Side-chain swaps in a minibinder for a DUF2185 domain-containing protein

The target is a DUF2185 domain-containing protein from Gammaproteobacteria.

Target sequence: MNKNVFDISEDTVVVTSTYIVKEKMPILYVMHEFDEVEGVIWQFHSGNNDYETDKILLVSLKNILNIDTTISDVSNLPVGFIARRKFIGDEWVFCQE

Starting binder sequence: MMTEEELDEAAERILDRALERGEAVSPEDLPPFVALSPEERAELRRNGRRYYRLLRRWLRRAR

Predicted starting complex, target first:
Amino acid sequence: MNKNVFDISEDTVVVTSTYIVKEKMPILYVMHEFDEVEGVIWQFHSGNNDYETDKILLVSLKNILNIDTTISDVSNLPVGFIARRKFIGDEWVFCQE
Amino acid sequence: MMTEEELDEAAERILDRALERGEAVSPEDLPPFVALSPEERAELRRNGRRYYRLLRRWLRRAR
């Protein structure tokens, strides 16, 4: 059972990529963004620095939690910050964008 | 001819249905993107900031 510790609904749409969903690469890079017009968005990426638009996929937060429950450790990432780790299970390092 | 609002509403319905099924959705399969000309699609792909602004509009509505 994947408990949602994030402040948003597990049904919330979030951004990820084919690298995570299709190629099964580990989630190593997380963004918690704010835009004055569009609001708050979470993004979950492999950290390979490839953000080409044809790689973008939209999923539910529930789907991300089902892929890797250890991303729950990033739930307190402040808006405007990114988080990086070296491997699944490693500690997240928070940085301001 | 569909309005921007009608295209966004169609995108919301497609997203909601796919996410209920646990499926991933490519933004480029959604009606607002599909409705663009090939030239407009190419411009959005080259301009990542505009591309992400379009995505965020749908994310807000799909909630």

All structures and binding effects here are inferred by computation rather than measured.

The first trial makes the swap S26→N in the starting binder, which serves as the template, meaning the best design so far. S26 sits in a loop and only grazes the target's I56 and L57. Per the model, the swap probably leaves recognition of the target intact. Asparagine brushes the same residues just as lightly, so one small polar side chain seems about as useful as the other. The template keeps its serine.

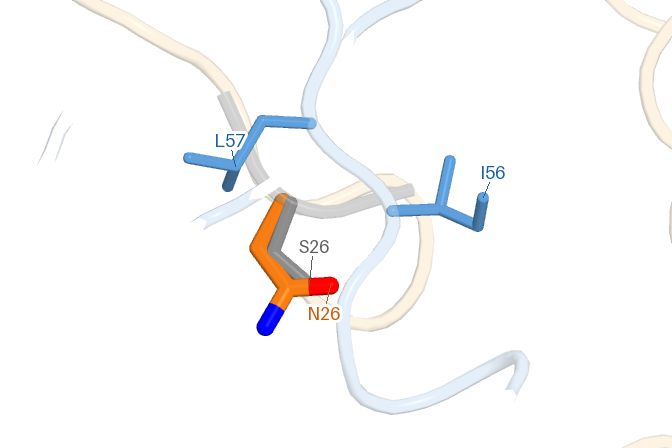
S26→N beside target I56 and L57, with the old side chain in gray, the new one in orange and target residues in blue. Each close-up shows one of several predicted models, with close polar atoms joined by dashes; the description keeps to bonds found in a majority of the models.

Next comes L15→K, in the binder's first helix, where the leucine rests against target L58. If this swap is introduced, the predicted verdict for binding is impairment. Lysine hardly reaches L58, and the binder shifts on the target. Two leucines can shield each other from water, whereas a charged side chain prefers to stay solvated, which probably explains the loss. L15 stays.

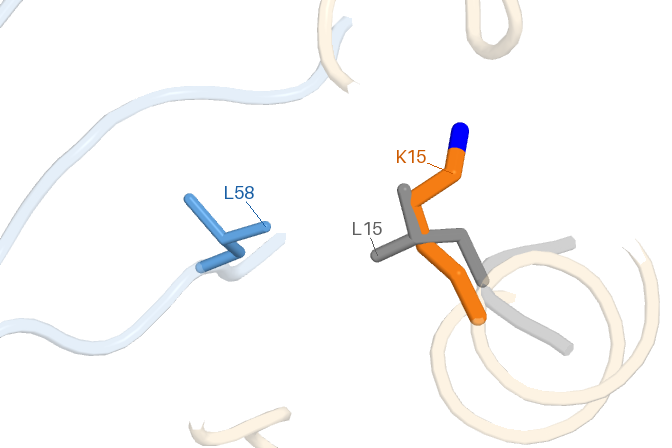
L15→K, shown with target L58.

The swap L30→V shortens a binder loop residue that has only a glancing contact with target L58. Given this change, the model expects greatly diminished binding. It can no longer place the binder with confidence, and the swap is dropped. So faint a contact does not explain so large an effect. Leucine may instead support the shape of the loop in a way that the shorter, beta-branched valine cannot.

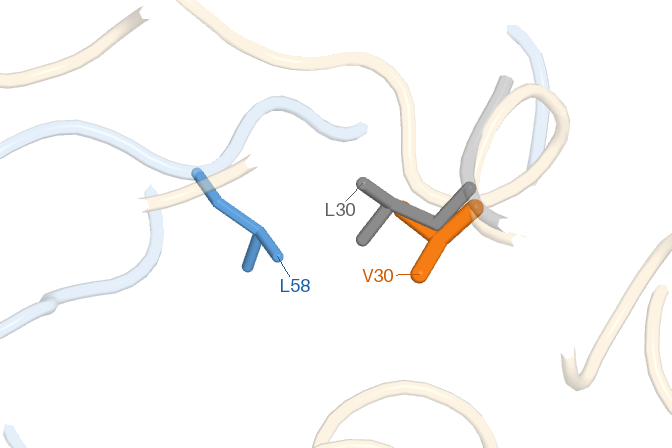
L30→V, shown with target L58.

In the same loop, V25→R changes a residue whose backbone hydrogen-bonds to the backbone of L58, on a target strand. Here's the takeaway: predicted binding deteriorates sharply. No reliable bound arrangement emerges, and valine stays. Arginine has the same backbone groups, so the trouble presumably lies in its side chain. Valine is compact, nonpolar and inclined toward the extended shape that strand pairing needs, and a long, charged replacement may hold that shape poorly.

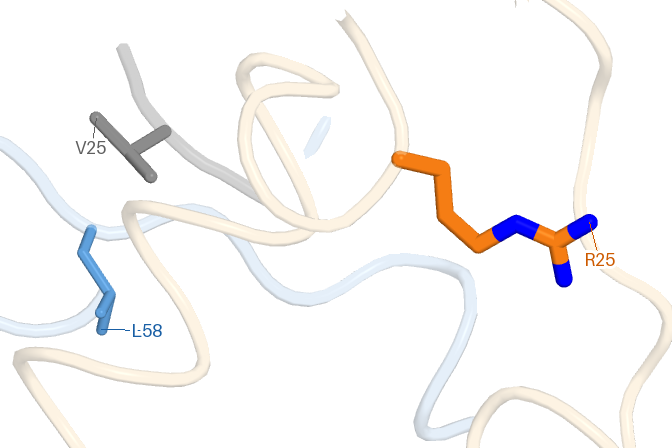
V25→R overlaid on the template's pose, with target L58.

At the binder's C-terminus, R63→Q replaces an arginine that leans on target T12. Edited this way, the binder is expected to hold the target about as strongly as before. Glutamine finds no lasting contact, which suggests that neither the arginine's charge nor its touch on T12 contributes much. The template is unchanged.

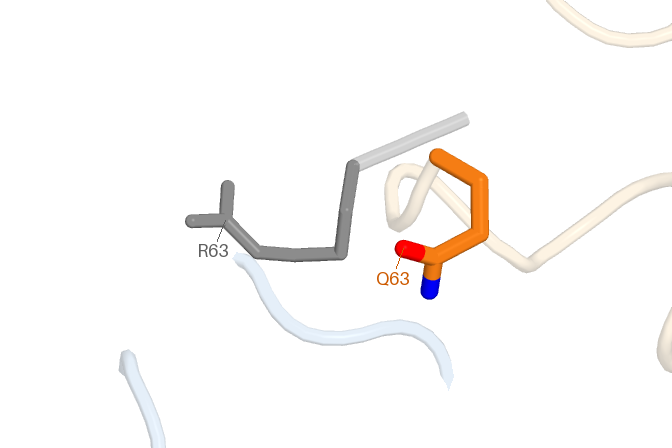
R63→Q, with the old binder overlaid on the new pose.

The swap W58→M falls in the binder's fourth helix, where the tryptophan has no consistent contact with the target. In this variant, predicted recognition of the target is better. Methionine makes no consistent contact either, so the interface offers no direct explanation. A smaller, more flexible nonpolar side chain might sit more comfortably within the binder. M58 becomes part of the template.

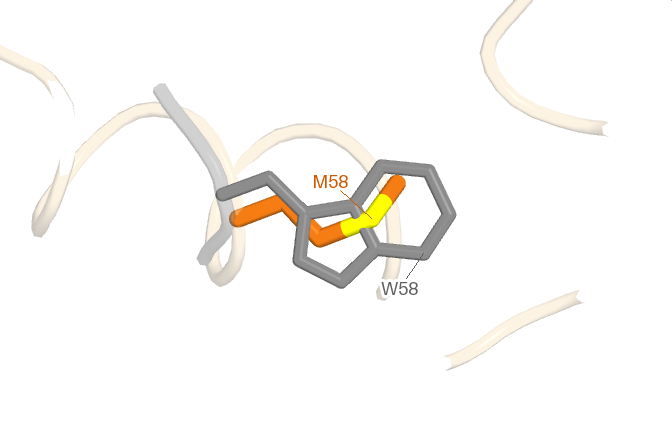
A close-up of W58→M in the binder.

Two neighbors in that helix change together in L59→M/R60→H. L59 nestles against target V13, I41 and L58, while R60 lies against target E38, forms a salt bridge with it and hydrogen-bonds to the backbone of V37. Per the model, the pair probably leaves recognition as it was.

Methionine keeps the leucine's partners and adds target V14 and V15. Histidine gives up the salt bridge and the V37 bond, but stays against E38 and bonds to its backbone. A broader nonpolar contact may offset the lost charge pairing, or both swaps may be harmless. Neither is carried forward.

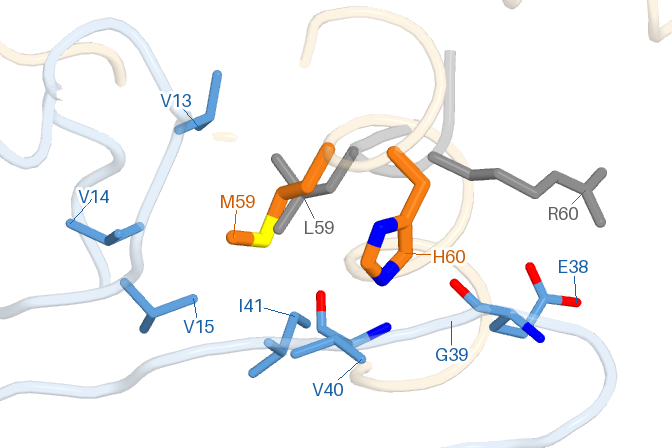
L59→M/R60→H among target V13, V14, V15, E38 and I41.

The trial I14→A/S26→N trims a first-helix isoleucine that has no regular target contact and revisits the loop serine that skims target I56 and L57. With both swaps introduced, the computed verdict for binding is improvement. The contacts do not show why: A14 stays clear of the target, and N26 skims the same pair. S26→N made little difference alone, which hints at a role for alanine, a good helix former. But that was on an earlier template, and I14→A is not tested separately. Both swaps join the template.

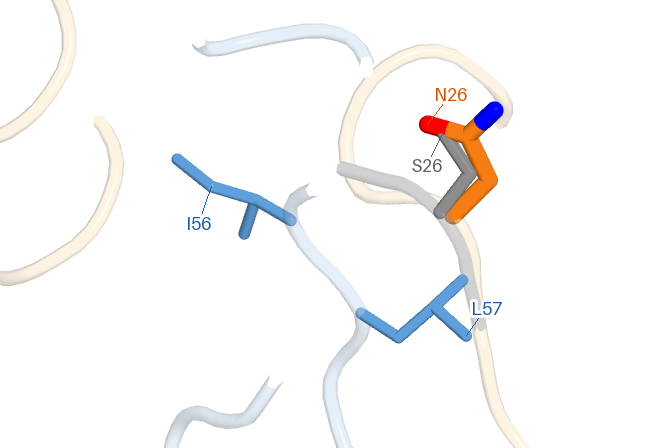
The S26→N half of the pair, with target I56 and L57.

Back in the fourth helix, R57→V replaces an arginine that touches target E38 and hydrogen-bonds to it through the binder's backbone. Given this swap, the model expects diminished binding. Valine has no steady hold on the target, and a new contact between binder L55 and target I56 does not make up the difference. Likely causes are the loss of positive charge beside an acidic patch and valine's poor fit to helices. R57 stays.

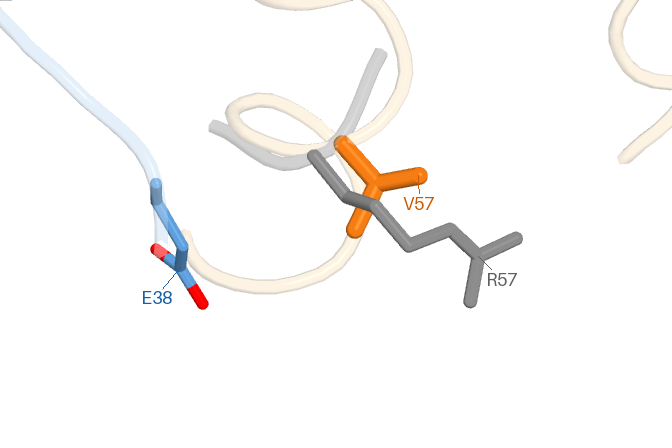
R57→V, shown with target E38.

The swap V25→D returns to the loop residue that pairs its backbone with target L58. The takeaway is that predicted binding falls steeply, and the model finds no convincing placement for the binder. Both a positive and a negative side chain now fare badly here, so the sign of the charge is unlikely to be the issue. The position more probably needs a nonpolar residue that favors an extended backbone, and the template keeps valine.

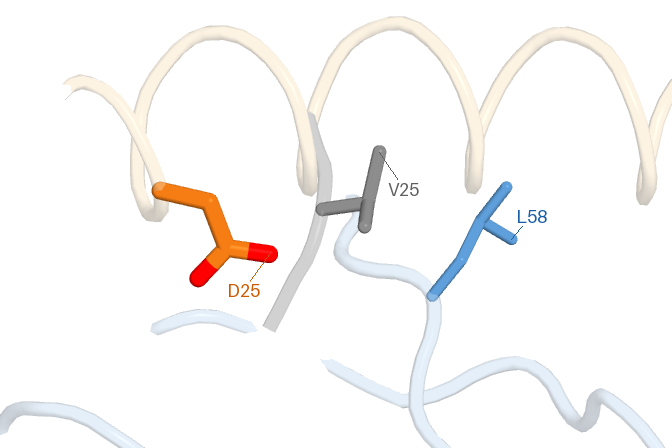
V25→D overlaid on the template's pose, with target L58.

With R63→N, the change is again at the binder's terminal arginine, which in the current template only brushes target T12. So edited, the binder is predicted to bind more strongly. The asparagine settles against target T12 and V13 and hydrogen-bonds to the V13 backbone. Elsewhere, binder Y52 gains contact with target I41, and binder R57 loses its backbone bond to target E38.

Glutamine offered the same amide on an earlier template without benefit, so reach may be what counts: the shorter asparagine seems to fit against the target strand. The swap enters the template.

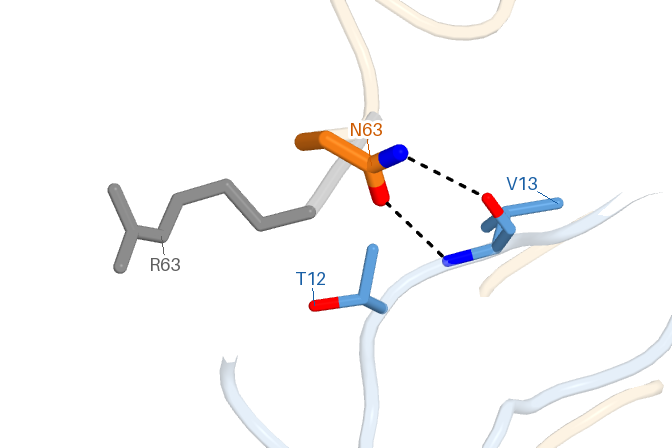
R63→N beside target T12 and V13.

The swap R56→K alters a fourth-helix arginine that forms a salt bridge with target E33 and lies across D35, E38 and I41. In this variant, modelled recognition of the target is intact. Lysine keeps the salt bridge and the contacts with E38 and I41, though not D35. Binder R57 regains its backbone bond to E38, while binder Y52 lets go of I41. A positive charge on a long side chain appears to be enough here. With no clear gain, the template keeps R56.

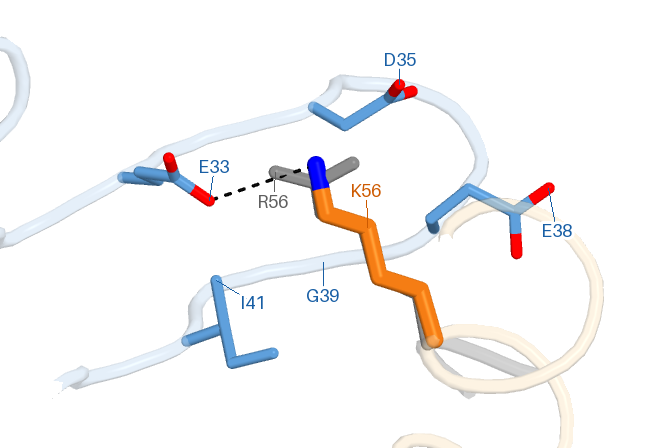
R56→K among target E33, D35, E38, G39 and I41.

One helical turn away, Y52→F removes the hydroxyl from a tyrosine that touches target I41, Q43 and I56 and hydrogen-bonds to Q43. Per the model, recognition is probably preserved. Phenylalanine loses the hydrogen bond and trades I41 for target V15, but remains against Q43 and I56, and binder R57 again recovers its bond to target E38. The aromatic ring seems to do most of the work. The template retains tyrosine.

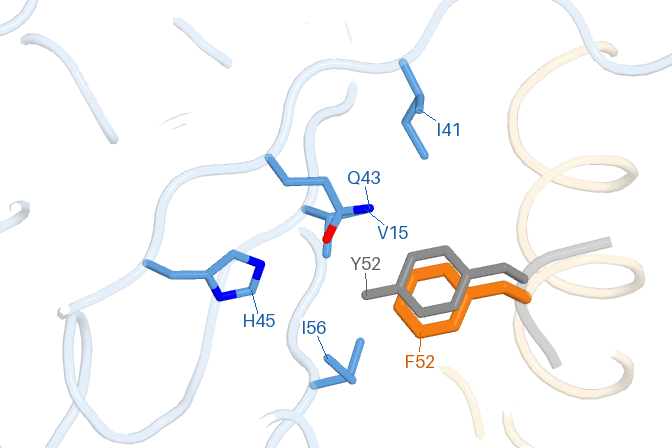
Y52→F among target V15, I41, Q43, H45 and I56.

The trial Y51→F/A62→R changes two more residues of that helix. Y51 rests on target T53 and I56, and A62 just reaches target V13. If both swaps are introduced, the predicted verdict is no real change. F51 keeps the tyrosine's partners, while R62 presses against V13 and hydrogen-bonds to the backbone of target D11. Binder Y52, however, loses touch with target I41 and I56. Gains in one part of the helix may cancel losses in another, and the pair is set aside.

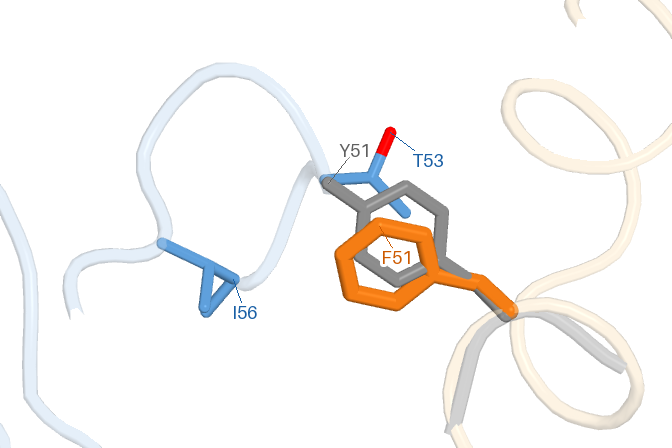
The Y51→F half of the pair, with target T53 and I56.

The trial A24→W/P27→Y puts two aromatic residues into the binder's loop, where A24 sits against target L57 and P27 against target I56 and L58. Given these swaps, the model expects much weaker binding.

Yet new contacts are plentiful. W24 reaches target V21 and K22 as well as L57, and Y27 touches target T53 and I56, pairing backbones with I56. Binder N26 closes in on L57, and binder E28 meets T53 and hydrogen-bonds to it. In exchange, position 27 leaves target L58, binder G22 loses its backbone bond to target N63, and binder Y52 loses both its I41 contact and its Q43 bond. The bulky rings may reseat the loop at the expense of the wider interface, though neither can be blamed alone. Both are dropped.

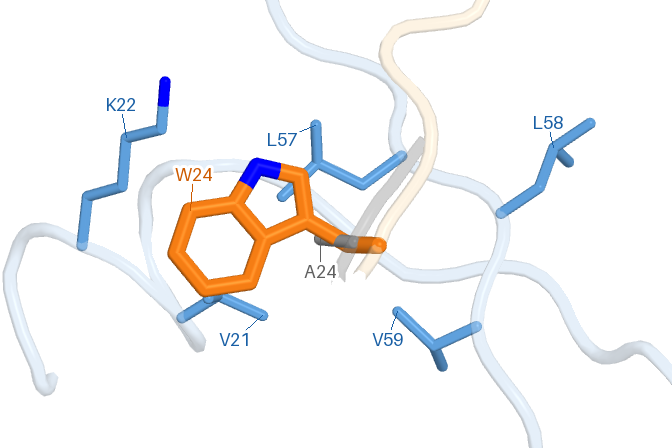
The A24→W half of the pair, with target V21, K22, L57, L58 and V59.

The swap V25→I adds one carbon to the loop valine whose backbone bonds to target L58. Here the takeaway is that predicted binding holds steady, and the backbone bond survives. Unlike arginine and aspartate, isoleucine is nonpolar and beta-branched, which supports the idea that this position depends on those properties. The extra carbon brings no evident benefit, so valine stays.

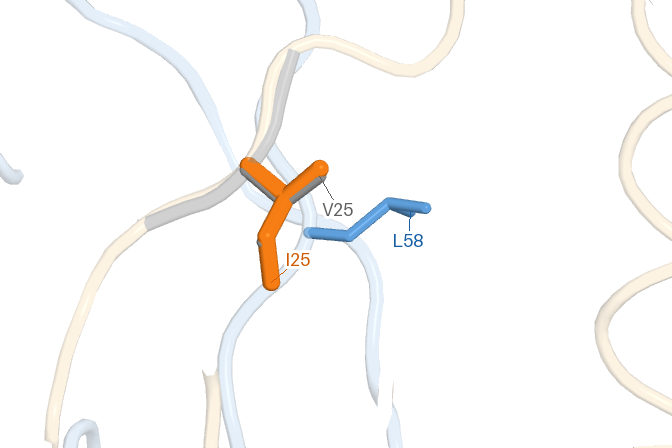
V25→I, shown with target L58.

The trial E28→T/R60→Y changes a loop glutamate that lightly touches target T53, along with the arginine that bonds to the target's V37 backbone and pairs with E38. With these edits, the binder is expected to bind far less strongly. The model gives no trustworthy complex from which to read new contacts. Losing the salt bridge is probably not the whole story, since the variant with histidine at position 60 lost it too and held level. Tyrosine's bulk, the loop change or both could be responsible, and neither swap is kept.

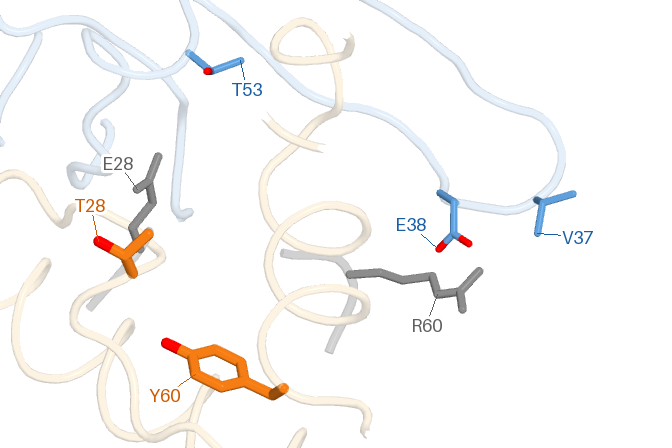
E28→T/R60→Y overlaid on the template's pose, with target V37, E38 and T53.

The swap P27→K replaces the loop proline lying against target I56 and L58. In this variant, predicted recognition of the target is far poorer, with no dependable bound position. Proline both stiffens a loop and offers a compact nonpolar surface. Lysine probably forfeits both while bringing a charge to a hydrophobic patch, a reading consistent with the poor result for the pair containing P27→Y. Proline stays.

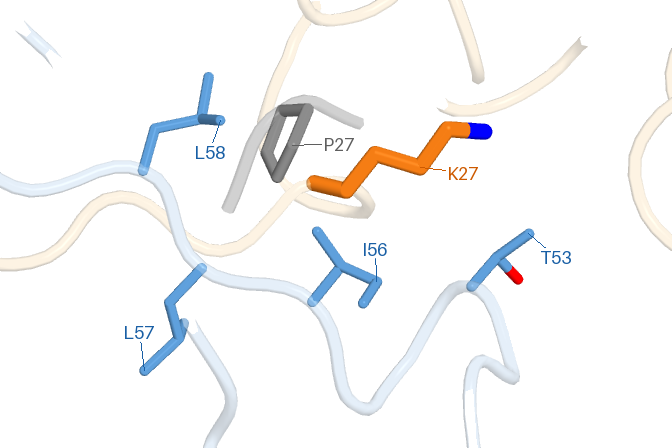
P27→K, shown with target T53, I56, L57 and L58.

The best design overall carries I14→A/S26→N/W58→M/R63→N. It is predicted to bind far better than the starting binder, and its interface is modelled with confidence.

Final binder sequence: MMTEEELDEAAERALDRALERGEAVNPEDLPPFVALSPEERAELRRNGRRYYRLLRRMLRRAN

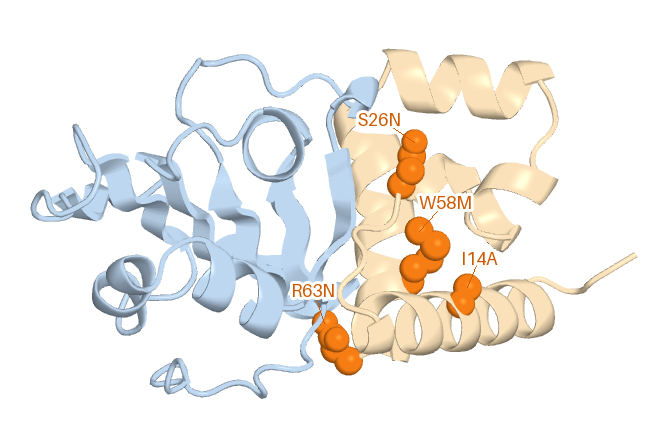
The final complex, with the target in pale blue, the binder in pale orange and the side chains that differ from the start as orange spheres.

For this target, the predictions favor nonpolar cover over the strand running from I56 to V59 and over nearby V13 and I41. The binder supplies it through L15, L19, A24, P27, L55 and L59, with aromatic rings at 51 and 52 whose hydroxyls appear dispensable. Its loop fares best with valine or isoleucine at 25, pairing backbones with target L58, along with proline at 27 and leucine at 30, while binder G22 bonds to target N63.

Facing the target's acidic E33, D35 and E38, the predictions favor long, positive side chains: arginine or lysine at 56 and arginine at 57, with R60 adding a salt bridge that may be replaceable. Asparagine at binder position 63 suits the backbone of target V13. M58 and the A14/N26 pair also help, for reasons the contacts leave open. The changes to avoid, according to the model, are charged swaps at 15, 25 or 27, valine at 30 or 57, threonine at 28 combined with tyrosine at 60, and large aromatics at 24 and 27 together, even though those rings add contacts.